User: Which surface of the target, a ferrous iron transporter FeoA-like domain-containing protein, does this nanobody cover?
Target: MKTLKDVKCGESVKVVKLHGQGAIKRRFMDMGITKGTEVYIRKVAPLGDPVEINVRGYELSLRKEDALMIEVD
Starting nanobody: QVQLQESGGGLVQAGGSLRLSCAASGRIDSTYSMGWFRQAPGKEREFVAAIYLRDGNTYDADSVKGRFAISRDNAKNTVYLQMNSLKPEDTAVYYCAALDFSVITTDARFYDYWGQGTQVTVSS

Structure prediction before any mutation:
């Protein structure tokens, strides 16, 4: 399974599935982390956490544990 | 319930510095992110900078990178914005915001709590 954590800086991918459950998953879905959404990896901090991405015209900084739950193609 | 109170705004000449403070009270913990937005007359709220409360990692807008620095004091539940090399275009109401989620976003719509704002005016 390829996740957002596996994507290199400067690449774009599409979301296949957001894993997990509950309020955290819902918040990410509200922020546009949904199937078919294109995500661009802007920057990855030292040690791989946090990860800065662009999605739907705005930017998110995500923690590594959350990036691991976002399956991509 | 979280309440946010900004302080430290004022009038300053171009090239000067100000330090804004945001005191948080209520049920706030390390899972939150906190940050600053600003709004100039006739414009949309613009992301300035934010910080993860759990470990102090930050994210700064390109427009202020190198001039502004966000920091925290966990002992007081307070976040600071140090603003250096101020320019007239930095003139705005500065709002503290908090997100009950360990994410930083540049989109103001996702922040759960907001302060009342503090005016910063930079004269040329």
């Amino acid at each position: 399974m390829k996740t957002l954590k596996d994507v290199k800086c400067g690449e774009s991918v599409k979301v296949v599935k957001l894993h997990g459950q509950g309020a955290i998953k819902r918040r990410f879905m509200d922020m546009g982390i949904t199937k078919g959404t294109e995500v661009y990896i802007r920057k990855v901090a030292p040690l791989g956490d946090p990860v800065e991405i662009n999605v739907r015209g705005y930017e998110l900084s995500l923690r590594k544990e959350d990036a691991l739950m976002i399956e991509v193609d | 319930q979280v309440q946010l109170q900004e302080s430290g705004g004022g009038l300053v000449q171009a090239g000067g510095s100000l330090r804004l403070s945001c005191a948080a009270s209520g049920r706030i913990d390390s899972t939150y992110s906190m940050g600053w937005f600003r709004q100039a007359p006739g414009k949309e709220r613009e992301f300035v900078a934010a910080i993860y409360l759990r470990d102090g990692n930050t994210y700064d807008a390109d427009s202020v990178k190198g001039r502004f620095a966000i920091s925290r004091d966990n002992a007081k539940n307070t976040v600071y914005l140090q603003m250096n090399s101020l320019k007239p275009e930095d003139t705005a109401v500065y709002y503290c915001a908090a997100l009950d989620f360990s994410v930083i976003t540049t989109d103001a719509r996702f922040y759960d709590y907001w302060g009342q704002g503090t005016q910063v005016t930079v004269s040329s």

Expert: It covers a helix bearing Arg27, Phe28 and Met31, a strand from Tyr58 to Leu62, and nearby residues including Pro50 and Arg63, mainly using CDR2 and CDR3. Numbering runs sequentially along each chain. All structures and binding effects here are computed predictions, not measurements.

User: What happens to binding if we go with R54V+D55R?

Expert: Predicted binding gets much weaker, and no reliable pose emerges. In CDR2, Arg54 forms salt bridges with the target's Asp49 and Glu65, and Asp55 with its Arg63. The mutations remove both partners and probably set like charges together, though their effects cannot be separated.

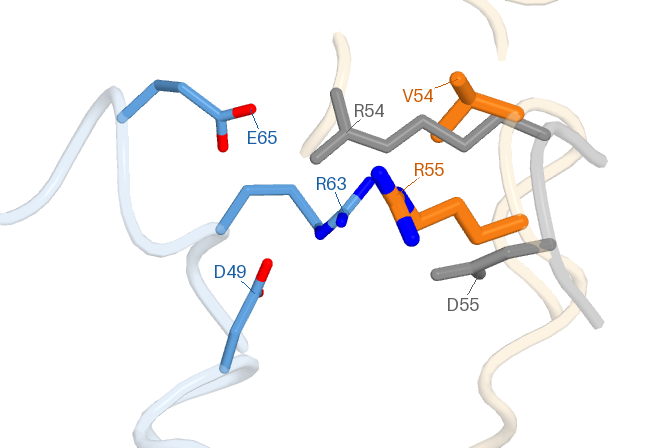
R54V+D55R near Asp49, Arg63 and Glu65, with old side chains gray, new ones orange and target residues blue. These views use one predicted model apiece and draw its polar contacts as dashes; some don't hold up in repeat predictions, and the text doesn't count them.

User: Would the binder bind better or worse after L99M?

Expert: Much worse, the prediction says. Leu99 in CDR3 only grazes the target's Arg27 and Met31, and methionine grazes just Arg27. Yet the binder's Tyr52 loses its hydrogen bonds to the target's Ser61, suggesting an indirect shift in the loops.

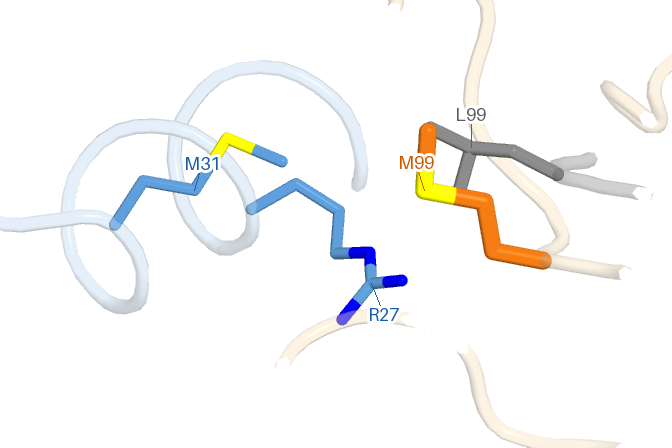
L99M near the target's Arg27 and Met31.

User: Is binding preserved, improved or reduced following I104L?

Expert: Sharply reduced in the prediction, with no dependable pose. Ile104 in CDR3 makes a backbone-to-backbone hydrogen bond with the target's Ser61. Leucine could too, so the contacts don't explain this.

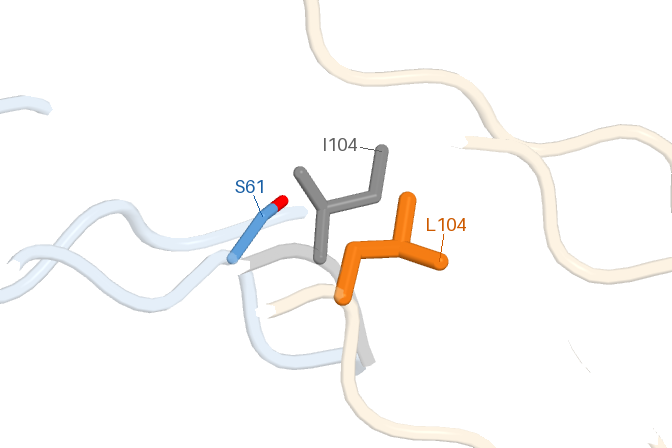
I104L beside the target's Ser61.

User: Estimate whether T105V improves, impairs or maintains binding.

Expert: It likely improves predicted binding, making this design the incumbent. Thr105 in CDR3 hydrogen-bonds to the backbone of the target's Glu59, whereas valine packs against its Tyr58 and Leu60. Swapping hydroxyl for methyl keeps the shape and apparently suits these nonpolar neighbours.

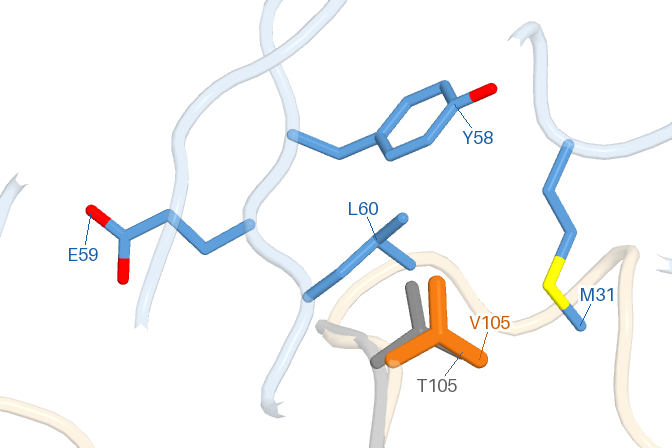
T105V among the target's Met31, Tyr58, Glu59 and Leu60.

User: Would the N57I+D107N variant bind less well than the incumbent?

Expert: No, it is predicted to bind better, and both mutations carry forward. Position 57 still rests on the target's Pro50, and 107 on its Tyr58. A greasier side chain and an uncharged one may suit those rings, but neither earns individual credit.

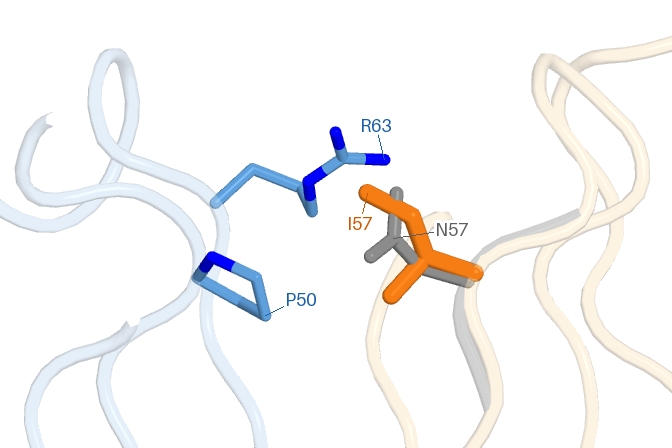
N57I near the target's Pro50 and Arg63.

User: How does Y52Q+N107I affect recognition of the target?

Expert: Predicted recognition suffers badly. Tyr52 in CDR2 hydrogen-bonds to the target's Ser61 and packs against Ser61 and Arg63, while glutamine merely brushes Arg63. Ile107 keeps the contact with the target's Tyr58, so losing the tyrosine is the likelier, though unproven, cause.

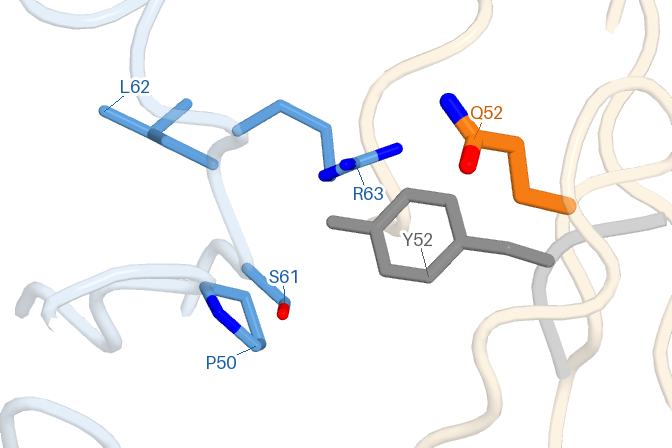
Y52Q beside the target's Pro50, Ser61, Leu62 and Arg63.

User: What happens if we go with R54K+F110L?

Expert: Modelled binding gets far weaker. Lys54 keeps the salt bridge to the target's Glu65 but loses arginine's packing against Arg63. In CDR3, Leu110 retains the target's Met31 and Tyr58 but loses Asp30. Either loss could matter.

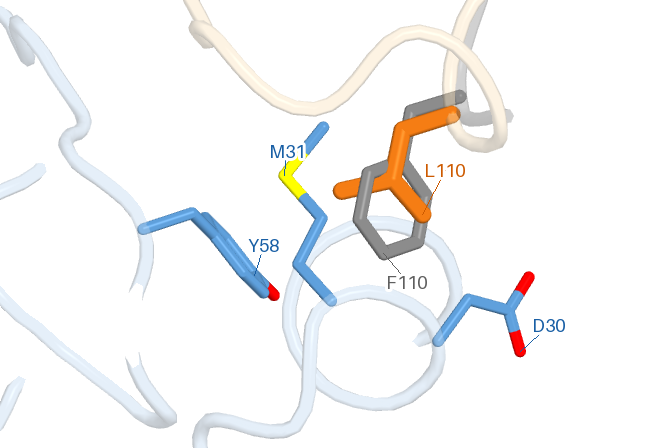
F110L against the target's Asp30, Met31 and Tyr58.

User: Better or worse after L99E?

Expert: Far worse, as computed. Glutamate only skims the target's Arg27, forming no salt bridge, and the binder's Phe101 slips off the target's Phe28 and Met31. Again, replacing this leucine seems to disturb other contacts.

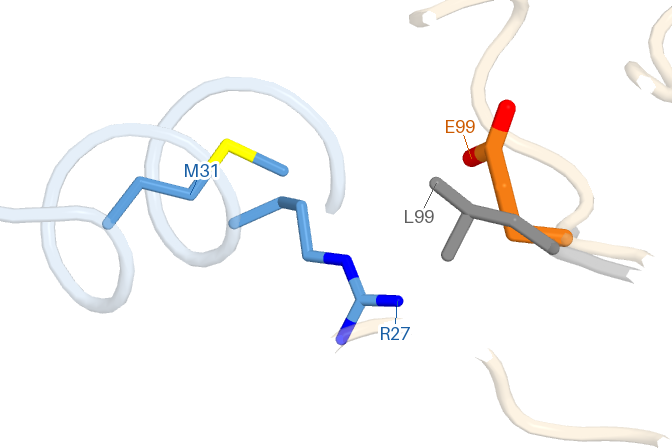
L99E near the target's Arg27 and Met31.

User: Is binding preserved, improved or reduced following D55S+F101K?

Expert: Greatly reduced in the model, which finds no convincing pose. Serine cannot keep Asp55's salt bridge to the target's Arg63. Phe101 in CDR3 lies against the target's Ile24, Arg27, Phe28 and Met31, a largely greasy patch with one positive charge, which plausibly disfavors lysine. Either mutation could be responsible.

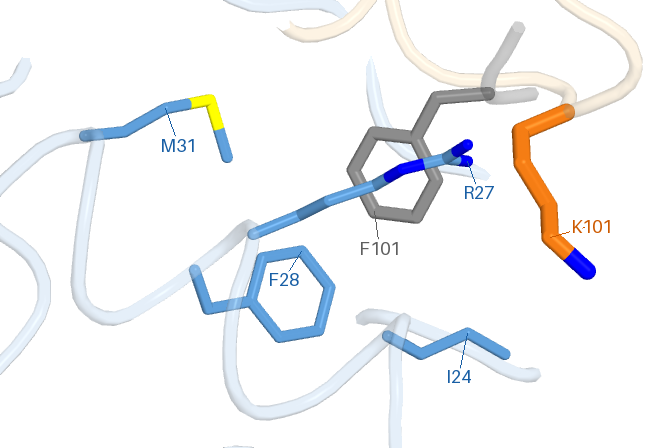
F101K by the target's Ile24, Arg27, Phe28 and Met31.

User: Estimate the effect of L99F+I104F.

Expert: It likely impairs binding severely, with no trustworthy pose predicted. Rings replace the leucine skimming the target's helix and the isoleucine paired with its Ser61. Crowding is possible, but smaller changes at each position also fare badly.

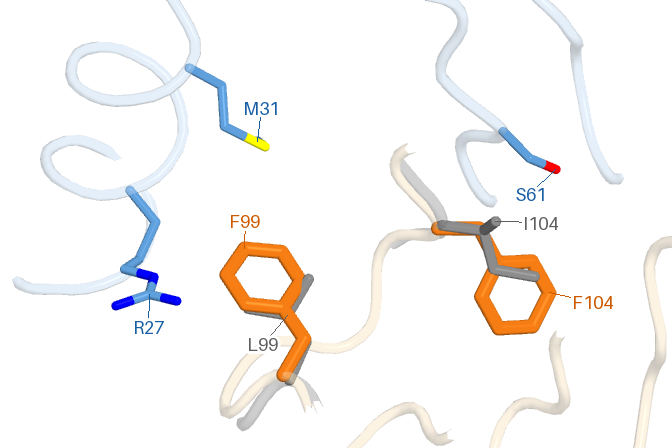
L99F+I104F near the target's Arg27, Met31 and Ser61.

User: Would L99T+F101M bind less well than the incumbent?

Expert: Yes, far less well by prediction. Thr99 gains a hydrogen bond to the target's Arg27, but Met101 packs only against Arg27 and Met31, losing Ile24 and Phe28. The new polar contact apparently cannot compensate, and this pair alone cannot assign blame.

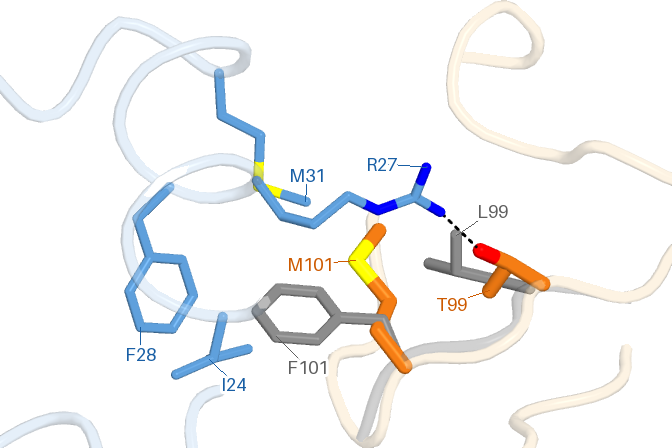
L99T+F101M by the target's Ile24, Arg27, Phe28 and Met31.

User: Can you help me understand the effect of S102Q on recognition?

Expert: Predicted recognition looks essentially the same, so the incumbent stays. Serine and glutamine at this CDR3 position both just brush the target's Arg63 and Asp66, suggesting a tolerant edge.

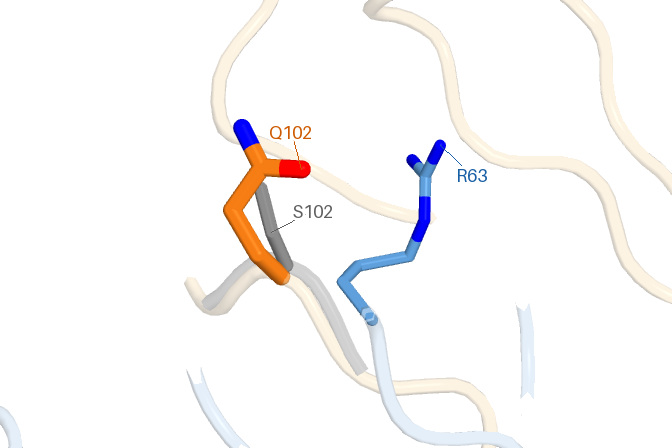
S102Q near the target's Arg63.

User: What happens to binding with F110L alone?

Expert: It is predicted to weaken. Leucine again holds the target's Met31 and Tyr58 but misses Asp30, so the broader ring seems to fit better. The drop is smaller than with R54K+F110L, implying that R54K also costs something there.

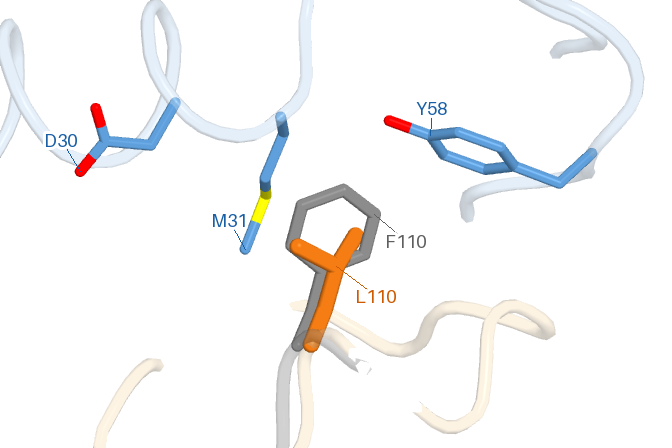
F110L beside the target's Asp30, Met31 and Tyr58.

User: Would it bind better or worse after I104R?

Expert: Much worse, and the predicted pose becomes unreliable. Even leucine fares badly here, so charge alone is no explanation. Isoleucine's branching near the backbone may help hold the strand-like pairing with the target's Ser61.

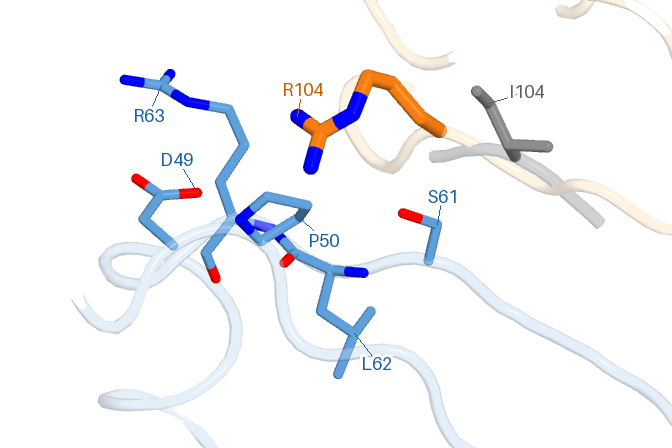
I104R near the target's Asp49, Pro50, Ser61, Leu62 and Arg63.

User: Is binding preserved, improved or reduced following F101M alone?

Expert: Improved, in the prediction, giving a new incumbent. Methionine gives up the target's Met31 but keeps Ile24, Arg27 and Phe28, where its flexible nonpolar chain may settle better than a ring. This points to L99T as the liability in the earlier pair.

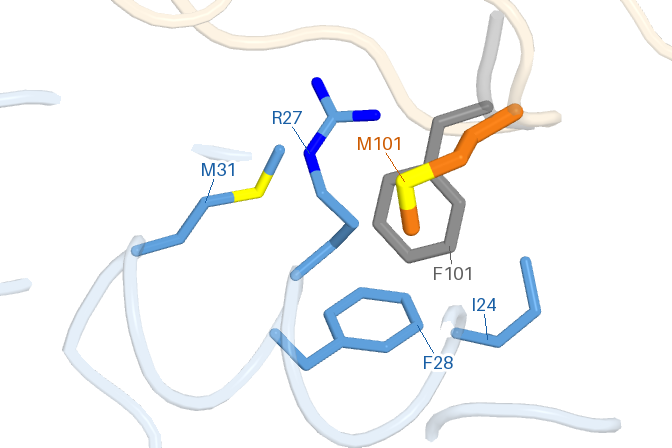
F101M against the target's Ile24, Arg27, Phe28 and Met31.

User: Estimate whether L99I improves, impairs or maintains binding.

Expert: It likely maintains predicted binding, and Leu99 stays. Isoleucine grazes the target's Arg27 and Met31 just as leucine does, although the binder's Val103 loses some packing. A branched hydrocarbon of this size may be what supports the loop.

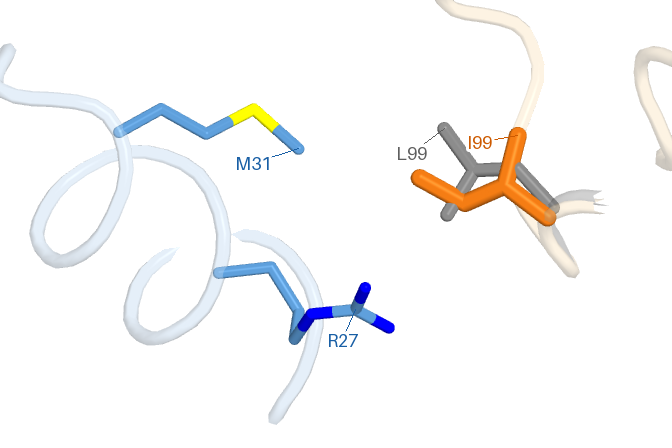
L99I near the target's Arg27 and Met31.

User: Would the Y52K variant bind less well than the incumbent?

Expert: Yes, much less well in the model, with no credible pose. Lysine removes the ring and hydroxyl that engage the target's Ser61 and brings positive charge near its Arg63. Together with the glutamine design, this suggests tyrosine itself matters.

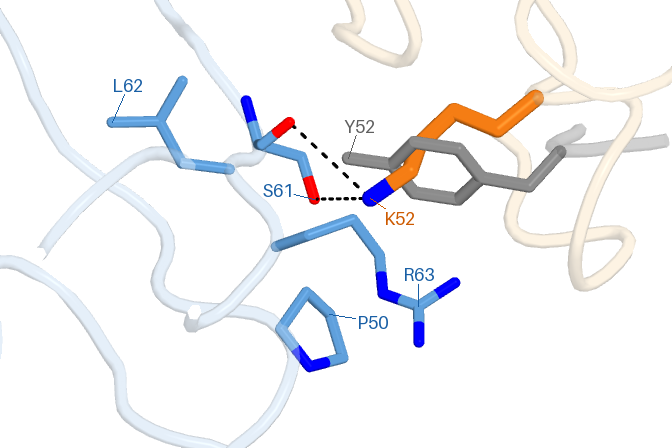
Y52K beside the target's Pro50, Ser61, Leu62 and Arg63.

User: Which design comes out best overall?

Expert: The one carrying N57I+F101M+T105V+D107N, which is predicted to bind far better than the start, with a confidently modelled interface.
Its sequence: QVQLQESGGGLVQAGGSLRLSCAASGRIDSTYSMGWFRQAPGKEREFVAAIYLRDGITYDADSVKGRFAISRDNAKNTVYLQMNSLKPEDTAVYYCAALDMSVIVTNARFYDYWGQGTQVTVSS

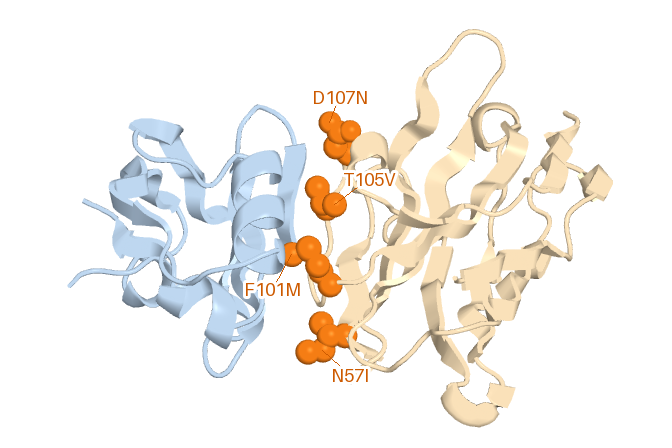
The final complex, with the target pale blue, the binder pale orange and side chains that differ from the start as orange spheres.

User: So what does this target want from a binder?

Expert: The predictions favor nonpolar side chains against its helix and adjoining strand: methionine at binder position 101, valine at 105 and phenylalanine at 110, with Val103 packing alongside. The binder's Ile104 and Thr106 pair through their backbones with the target's Ser61 and Glu59. Ile57 and Asn107 are favored as a pair.

Around that core, the predictions support keeping the binder's Tyr52 against the target's Ser61, Arg54 against Glu65, and Asp55 against Arg63. The binder's Tyr59 and Asp112 add polar contacts but are untested, while position 102 tolerates glutamine.

They disfavor disrupting the CDR2 charge pairs, replacing Tyr52 or Ile104, shrinking Phe110, and probably putting positive charge at 101. Position 99 does best as leucine or isoleucine, so even a residue with little target contact can be costly to change.